# Designing a Minibinder Against the Mixed Surface of a Peptide Deformylase

Some protein surfaces ask for one kind of chemistry; this one asks for several at once. The target is a peptide deformylase from Chrysiogenaceae, one of the enzymes that trim the formyl group from newly made bacterial proteins. The site offers oily patches, acidic side chains and exposed stretches of backbone, all close together. A small binder must cover the oily parts, answer the negative charges with positive ones, and satisfy the polar backbone. The worked example below follows a 65-residue minibinder through successive variants.

Every structure here was modelled, and computation alone, not experiment, judged whether a change helped, hurt or made no difference to binding.

Target sequence: MIHPILTYPDPLLKKISQPVTQFDSALQQLVSDMFDTMYNANGVGLAAPQIGILRRICVLDPASGKEEEAQPLVLINPQILSGEGLTTFEEGCLSVPGYYGEIKRYERIQVQFNDLQGQEQTAILDGFTAIIAQHEMDHLNGKLFIEHLGSSERDLIRRKIRKAMKEGSYQ

Starting binder sequence: MWDSLSEEDKAFVREQERIYKEKGLMENFERLESETDPNDPASIRRYLLVLRQNDAPLKSGKPQM

Predicted complex (target, then binder):
Amino acid sequence: MIHPILTYPDPLLKKISQPVTQFDSALQQLVSDMFDTMYNANGVGLAAPQIGILRRICVLDPASGKEEEAQPLVLINPQILSGEGLTTFEEGCLSVPGYYGEIKRYERIQVQFNDLQGQEQTAILDGFTAIIAQHEMDHLNGKLFIEHLGSSERDLIRRKIRKAMKEGSYQ
Amino acid sequence: MWDSLSEEDKAFVREQERIYKEKGLMENFERLESETDPNDPASIRRYLLVLRQNDAPLKSGKPQM
């Protein structure tokens, strides 16, 4: 099922998501809906709060929108154990449509998470996959990528969005 | 459900279909339509809302997270 995506300044995007404690068929359906929503938007990542579900769930696929084999990954209750390297990437967000910024992220992370069956997993993520994972995990803590920008750049984006909303041109 | 849309919404939907076709994403467009109940106004509003939200990301060609 494809869901509408919540966009800034929706207050739900600022809330802290809660851990998943039940690994049941409802969770499997929610994750399926999250992938459907992400792929339909031609996105490479989605967090559950972006569809109004305050649960610590991320889905990602770094191959999305490319003529490449799909690489779906589900991170439930994710926690970064370590990070190394710094890289800069121009990030966009489905919850801040039409706006972009240069964001510094760890190039490589060790992440602990649960799979769909509730089994604890640990993985090393690097490159683009690591960037996506860090972006989505920020959503679980109520953080948008624009909060990593300098205050003047962030304020400019916020002003542009307020103007676009008054003009009816913001999604 | 086409007949229930305003002329403005019809023009928007036609333009979005053209963009999806141009980008090679007609399966995404058709999937969204297949999930839309033409007899439910809330389902139609969801359909239009999703198309509007995807507009800027599709035009950018940049990865979206």
């Amino acid at each position: 099922m494809i869901h509408p995506i919540l966009t800034y300044p929706d207050p739900l995007l600022k809330k802290i998501s809660q851990p998943v404690t039940q690994f049941d068929s409802a969770l499997q359906q929610l994750v399926s809906d999250m992938f459907d929503t992400m792929y339909n938007a031609n996105g490479v990542g989605l967090a559950a709060p972006q569809i109004g579900i305050l649960r610590r769930i991320c889905v990602l696929d770094p191959a999305s929108g490319k003529e490449e084999e799909a690489q779906p990954l589900v991170l439930i209750n994710p926690q970064i154990l370590s990070g190394e390297g710094l890289t800069t990437f121009e990030e966009g967000c489905l919850s801040v449509p039409g706006y972009y910024g240069e964001i510094k992220r760890y190039e490589r992370i060790q992440v602990q998470f649960n799979d769909l069956q509730g089994q604890e997993q640990t993985a090393i993520l690097d490159g683009f996959t690591a960037i996506i994972a860090q972006h989505e995990m920020d959503h679980l803590n109520g953080k948008l990528f624009i909060e990593h920008l300098g205050s003047s750049e962030r304020d400019l984006i916020r002003r542009k969005i307020r103007k676009a909303m008054k003009e009816g041109s913001y999604q | 459900m086409w007949d229930s849309l305003s002329e403005e919404d019809k023009a928007f939907v036609r333009e979005q279909e053209r963009i999806y076709k141009e980008k090679g994403l007609m399966e995404n467009f058709e999937r969204l339509e297949s999930e839309t109940d033409p007899n439910d106004p809330a389902s139609i509003r969801r359909y239009l809302l999703v198309l509007r939200q995807n507009d800027a990301p599709l035009k950018s060609g940049k990865p979206q997270m």

In the starting model, binder helix 2 ran beside target residues I2, D36 and N40, with binder R31 forming a salt bridge to D36. Binder helix 3 crossed the target's first few residues, including I2, P4 and I5. The binder's C-terminal tail, ending at M65, lay along target strand residues F89 to E91 and reached H135. Each variant was built on the baseline, the best design so far, and replaced it only if predicted to be better.

## Q53R

Our calculations indicated that Q53R, a single edit on binder helix 3, plainly favored complex formation with the target. The side chain of Q53 had hydrogen-bonded to the backbone of target I5. R53 kept that bond and added one to the backbone of Q171, the target's last residue. The longer, charged side chain probably helped by reaching both. Some hydrogen bonds to target N40 changed hands, with binder Y20 gaining and N28 and N54 losing. R53 was carried forward.

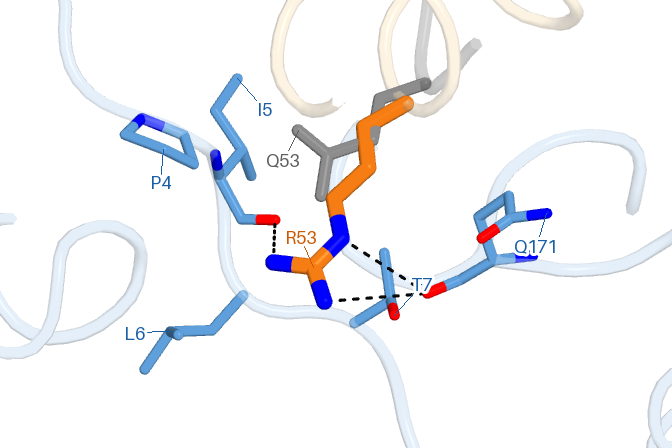
Binder edit Q53R near target residues P4, I5, L6, T7 and Q171, with the old side chain in gray, the new one in orange and the target's residues in blue. Only one of the repeated predictions is pictured each time, with dashes for its possible hydrogen bonds; the text counts only contacts that most of the models share.

## F29I + R53S + P57K

With F29I + R53S + P57K present, the binder's hold on the target was predicted to loosen greatly. F29, on helix 2, had made only marginal contact with target N40. On helix 3, R53 bonded to the backbones of I5 and Q171, while P57 lay against L94 and P97. The variant's model settled on no reliable placement, so its new contacts cannot be read. Serine is much shorter than arginine, which may have contributed, but the three edits were not separated. The baseline stayed.

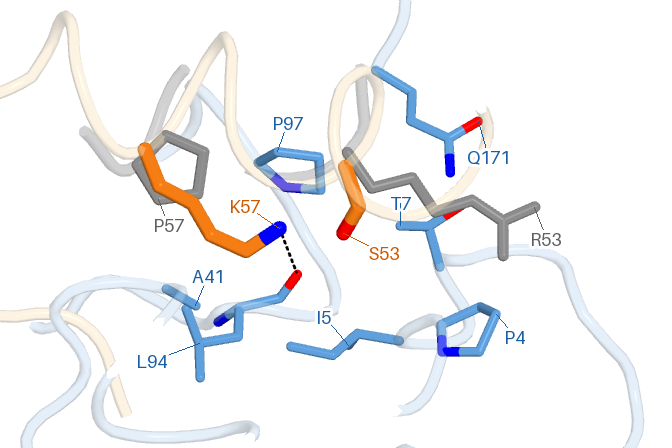
Binder edits R53S and P57K near target residues P4, I5, T7, A41, L94, P97 and Q171.

## Y20F + R52K + Q64D

Y20F + R52K + Q64D yielded a binder that, compared to the baseline, was predicted to grip the target far less firmly. Y20, on helix 1, had hydrogen-bonded to N40; R52, on helix 3, had rested against Q171; and Q64, in the tail, had paired backbone to backbone with V44 while covering L94. No trustworthy pose emerged for the replacements. One possible factor is the negative charge of D64, introduced on a surface that already carries the acids E90 and E91. The baseline was unchanged.

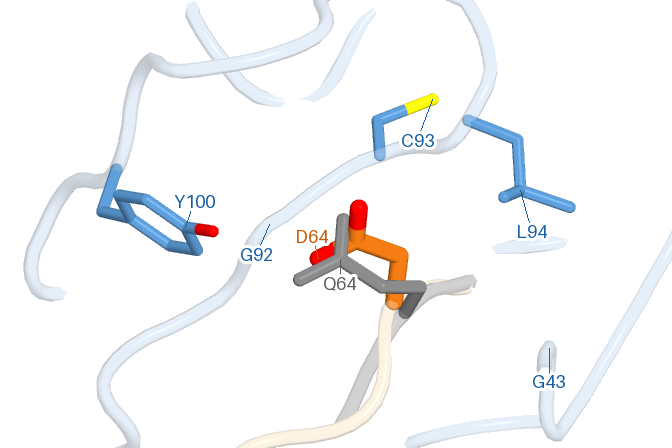
Binder edit Q64D near target residues G43, G92, C93, L94 and Y100.

## R53Q + P57N + M65F

If R53Q + P57N + M65F went ahead, the baseline would, by prediction, be plainly the better binder of the target. Q53 kept the bond to the backbone of I5 but lost the one to Q171. N57 made only slight contact with A41, L94 and P97. In the tail, F65 still covered F89, I131, I132 and H135, and added V44 and F128. The lost reach at position 53 offers a likely partial reason, though the edits came together. None was kept.

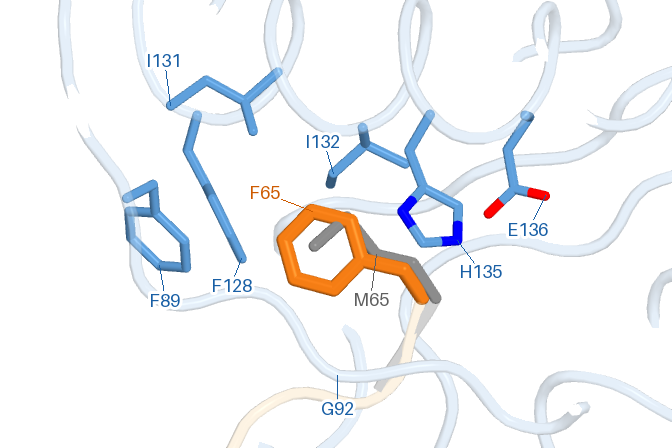
Binder edit M65F near target residues F89, G92, F128, I131, I132, H135 and E136.

## L25E + N54S + Q64P

Our calculations indicated that L25E + N54S + Q64P strongly disfavored complex formation with the target. L25, on helix 2, had sat against N42; N54, on helix 3, against A41; and Q64 had held its backbone pairing with V44. The variant could not be placed dependably. Exchanging an oily leucine for a charged glutamate may have hurt, but nothing here isolates it from the other two edits. The baseline remained.

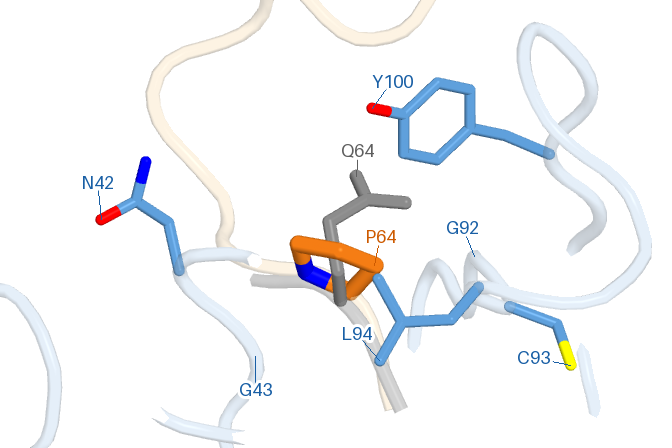
Binder edit Q64P near target residues N42, G43, G92, C93, L94 and Y100.

## L25F + L49F + N54D

With L25F + L49F + N54D present, the binder's hold on the target was predicted to loosen greatly. The two leucines had covered N42 (from L25, helix 2) and P4 (from L49, helix 3), while N54 rested on A41. Again the model gave no dependable arrangement. Two bulkier side chains and a new negative charge arrived together; the added size is a plausible cause, not a demonstrated one. The baseline was retained.

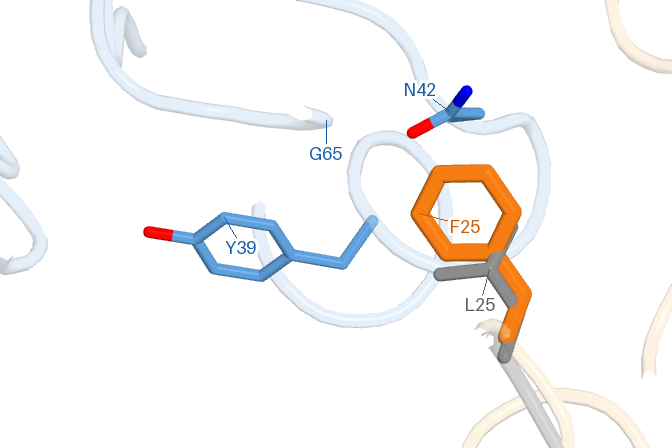
Binder edit L25F, with the variant laid onto the earlier design's pose, near target residues Y39, N42 and G65.

## V50F + L58A + M65A

V50F + L58A + M65A yielded a binder that, compared to the baseline, was predicted to grip the target far less firmly. This time the binder moved. F50, on helix 3, left I2 and P4 for E153, L156 and I157, while A58 lost the faint contact L58 had made. A65 kept a backbone pairing with G92 but touched only G45 and H135, where M65 had covered F89, E91, I131, I132 and H135. Alanine's small size probably explains that lost coverage, though not necessarily the whole shift. The baseline stood.

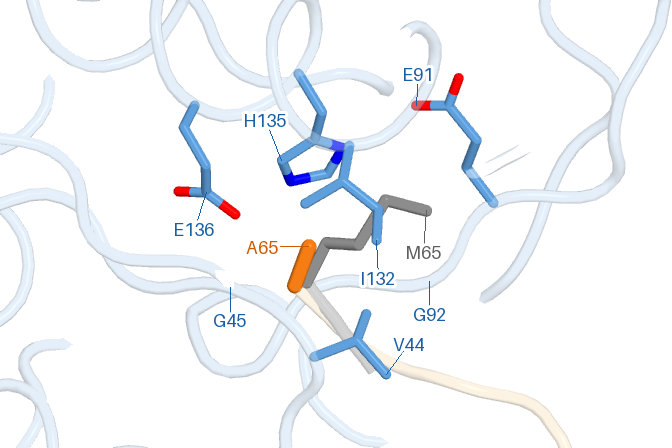
Binder edit M65A near target residues V44, G45, E91, G92, I132, H135 and E136.

## L49I + R53K + Q64E

If L49I + R53K + Q64E went ahead, the baseline would, by prediction, be plainly the better binder of the target. I49 still lay against P4. K53 bonded to T7 and to the backbone of Q171, but no longer to that of I5. E64 kept the backbone pairing with V44 and gained hydrogen bonds to Y100 and to the backbone of C93. On contacts alone this looks like a fair exchange, so they do not explain the result. No edit was carried forward.

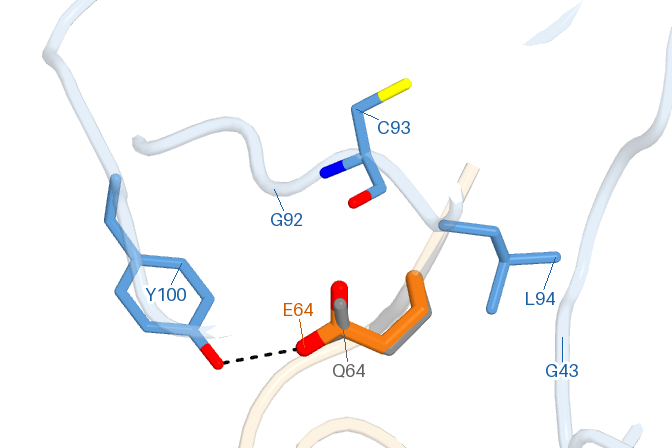
Binder edit Q64E near target residues G43, G92, C93, L94 and Y100.

## R52A + L58I + K62R

Our calculations indicated that R52A + L58I + K62R plainly favored complex formation with the target. On helix 3, A52 still rested against Q171, and I58 touched N40, A41 and N42 as lightly as L58 had. In the tail, R62 preserved the salt bridge to E90 and the contact with Y100, as expected when one positive side chain replaces another. Elsewhere, N28 and N54 regained hydrogen bonds to N40, while Y20 and S60 lost theirs. These changes do not show which edit helped. All three joined R53 in the new baseline.

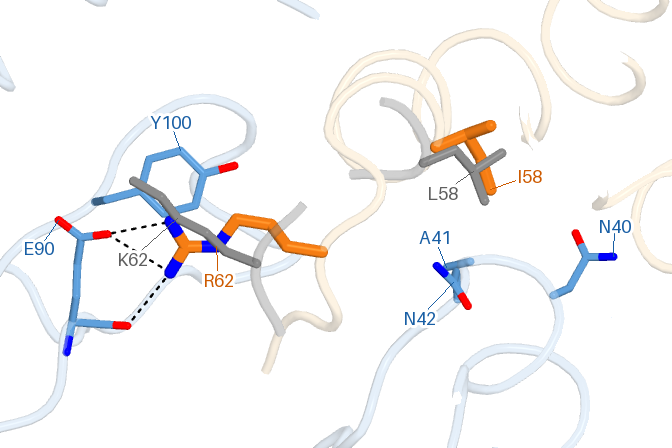
Binder edits L58I and K62R near target residues N40, A41, N42, E90 and Y100.

## L49F + G61Y + P63L

With L49F + G61Y + P63L present, the binder's hold on the target was predicted to loosen greatly. L49 had covered P4 from helix 3, and P63 had sat against V44 from the tail; G61, between them in sequence, had no steady contact. The model offered no believable placement. Added bulk, greatest where glycine became tyrosine, may be responsible, but the edits were not tested apart. The baseline did not change.

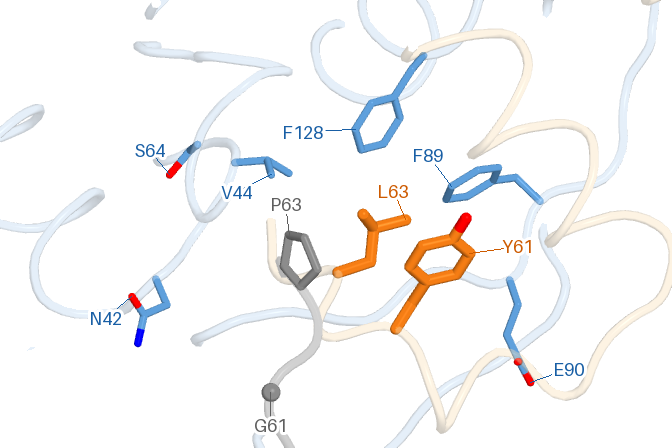
Binder edits G61Y and P63L near target residues N42, V44, S64, F89, E90 and F128.

## R53L

R53L yielded a binder that, compared to the baseline, was predicted to grip the target far less firmly. This edit stood alone, so the loss belongs to it. R53 had bonded to the backbones of I5 and Q171 and rested against Q171. A leucine side chain cannot form hydrogen bonds, which probably accounts for much of the damage, although no reliable pose was available to confirm it. Arginine stayed at position 53.

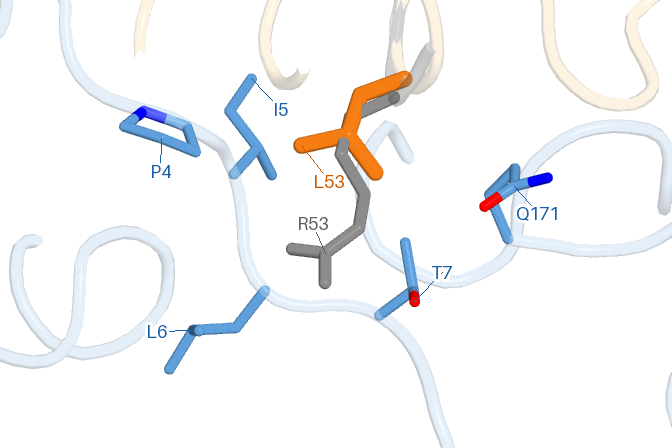
Binder edit R53L, with the variant laid onto the earlier design's pose, near target residues P4, I5, L6, T7 and Q171.

## M65Y

If M65Y went ahead, the baseline would, by prediction, be matched as a binder of the target. At the end of the tail, Y65 gave up F89 but kept E91, I131, I132 and H135, and added V44 and F128. Its backbone paired with L94 as well as G92, while N54 lost its hydrogen bond to N40. The large aromatic ring probably replaced methionine's coverage about evenly. With no predicted gain, M65 was retained.

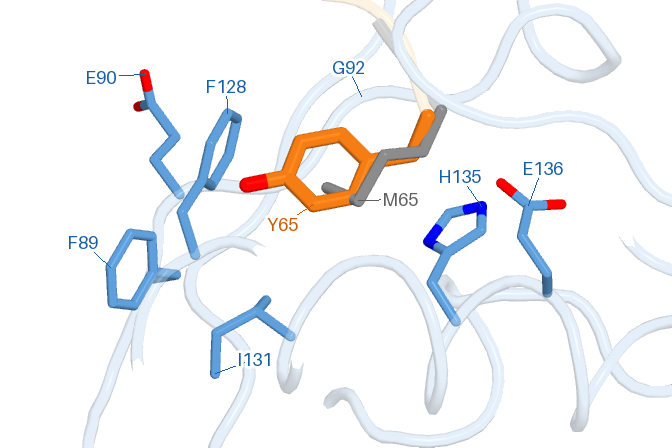
Binder edit M65Y near target residues F89, E90, G92, F128, I131, H135 and E136.

## N28I + R62H + M65I

Our calculations indicated that N28I + R62H + M65I strongly disfavored complex formation with the target. The binder shifted again. N28, on helix 2, had hydrogen-bonded to Y39 and N40; I28 lay instead against D155, L156 and R159. H62 touched E90 without a salt bridge, and I65 kept most of its predecessor's neighbors. The R31 salt bridge to D36 disappeared too. Isoleucine's inability to replace asparagine's side-chain hydrogen bonds may have contributed, but the edits remain entangled. The baseline held its place.

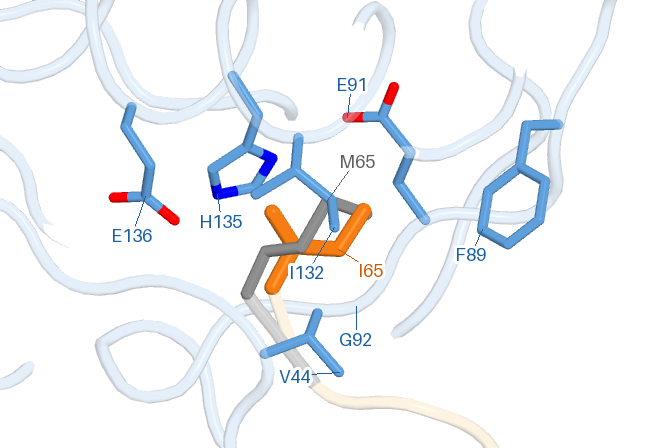
Binder edit M65I near target residues V44, F89, E91, G92, I132, H135 and E136.

## N28R + R46K + M65F

With N28R + R46K + M65F present, the binder's hold on the target was predicted to loosen greatly. N28 had bonded to Y39 and N40; R46, on helix 3, had bonded to the backbone of I2 and lain against P4; M65 had covered the oily end of the site. The variant found no convincing pose. Arginine is larger than asparagine and charged, a possible source of trouble at position 28, but the contacts cannot settle the matter. Nothing was carried forward.

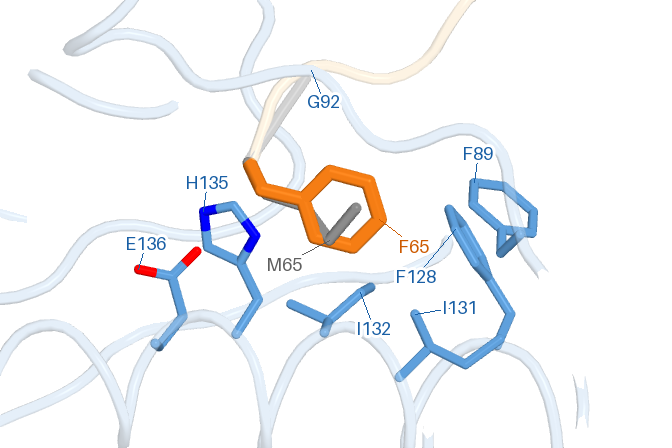
Binder edit M65F near target residues F89, G92, F128, I131, I132, H135 and E136.

## R31M

R31M yielded a binder that, compared to the baseline, was predicted to grip the target far less firmly. Here, too, one edit bears the whole effect. R31, on helix 2, had formed a salt bridge with D36. Methionine is uncharged and cannot form one, the likeliest reason for the loss, though the variant's pose was too uncertain to inspect. R31 stayed.

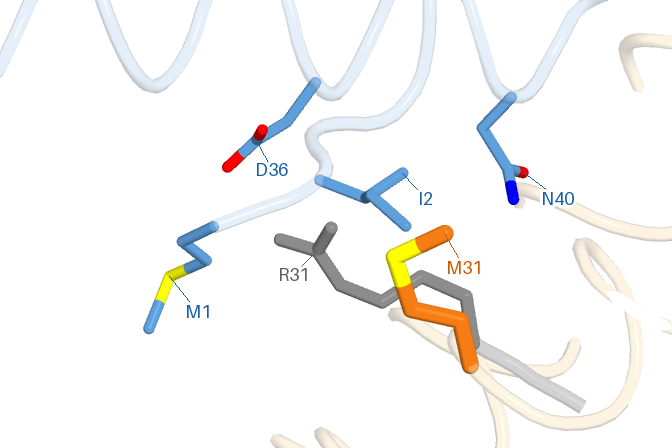
Binder edit R31M, with the variant laid onto the earlier design's pose, near target residues M1, I2, D36 and N40.

## R31V + R46D + V50L

If R31V + R46D + V50L went ahead, the baseline would, by prediction, be by far the better binder of the target. R31 had paired with D36, R46 had bonded to the backbone of I2, and V50 had covered I2 and P4. No dependable pose was found. Losing the positive charge opposite D36 probably mattered, consistent with R31M, but the shares of the other two edits are unknown. The baseline persisted.

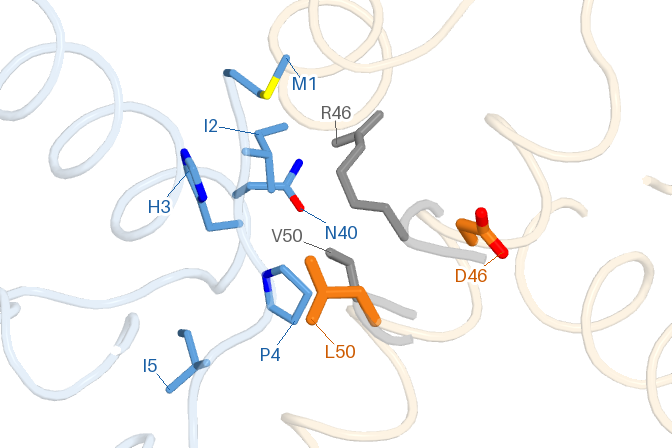
Binder edits R46D and V50L, with the variant laid onto the earlier design's pose, near target residues M1, I2, H3, P4, I5 and N40.

## L32F + P57I + P63R

Our calculations indicated that L32F + P57I + P63R strongly disfavored complex formation with the target. L32, on helix 2, had covered I2; P57, on helix 3, had lain against L94 and P97; and P63, in the tail, against V44. The replacements could not be placed with confidence, so the contacts give no cause. All three original residues were kept.

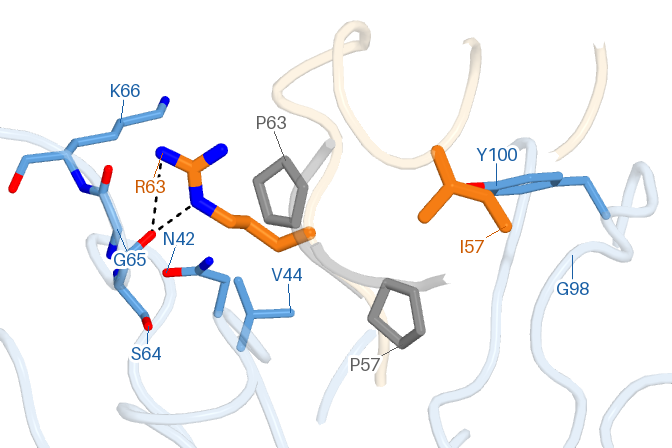
Binder edits P57I and P63R near target residues N42, V44, S64, G65, K66, G98 and Y100.

## V50Y + P57W + M65Y

With V50Y + P57W + M65Y present, the binder's hold on the target was predicted to loosen greatly. V50 had covered I2 and P4, and P57 had covered L94 and P97; neither replacement had a reliable pose. Since M65Y alone was predicted neutral, suspicion falls on the much larger side chains at 50 and 57, or on the combination. The baseline stayed as it was.

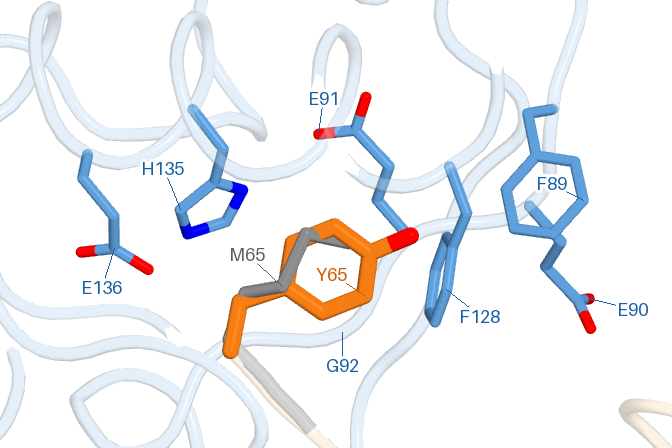
Binder edit M65Y near target residues F89, E90, E91, G92, F128, H135 and E136.

## The Final Design

The best design carried Q53R + R52A + L58I + K62R and was predicted to be a far better binder than the starting design.

Final binder sequence: MWDSLSEEDKAFVREQERIYKEKGLMENFERLESETDPNDPASIRRYLLVLARNDAPIKSGRPQM

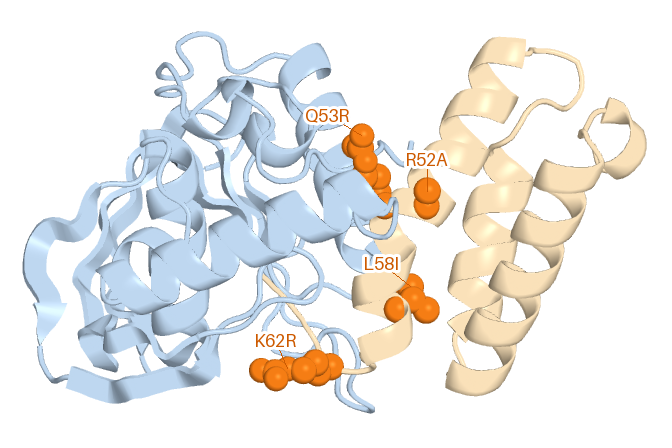
The whole final complex, with the target in pale blue, the binder in pale orange and the side chains that differ from the start shown as orange spheres.

## What This Target Wants from a Binder

The clearest lessons come from edits tested alone. The predictions favor arginine at binder position 53, where it reaches the backbones of target I5 and Q171. Glutamine was predicted weaker and leucine far weaker; lysine and serine appeared only in losing combinations. They also favor arginine at position 31, opposite D36, and warn against an uncharged replacement there. At position 65, a large side chain suits the patch around I131, I132 and H135: methionine and tyrosine were predicted equal, while phenylalanine, isoleucine and alanine were never tested alone.

Other lessons are more tentative. Compact oily residues at 25, 32, 49 and 50 cover N42, I2 and P4, and the larger aromatics tried there appeared only in losing groups. Prolines at 57 and 63, asparagines at 28 and 54, and R46 also belonged to the best design, and every variant that altered them lost, always with other edits present. A positive residue at 62 suits E90, while acids at 64 came only with predicted losses. The gain from R52A + L58I + K62R belongs to the group.

For a surface like this, the predictions favor matching charge with opposite charge, keeping long polar side chains where target backbone is exposed, and avoiding extra bulk where the fit is already close. Whether the final design truly binds remains for experiment to show.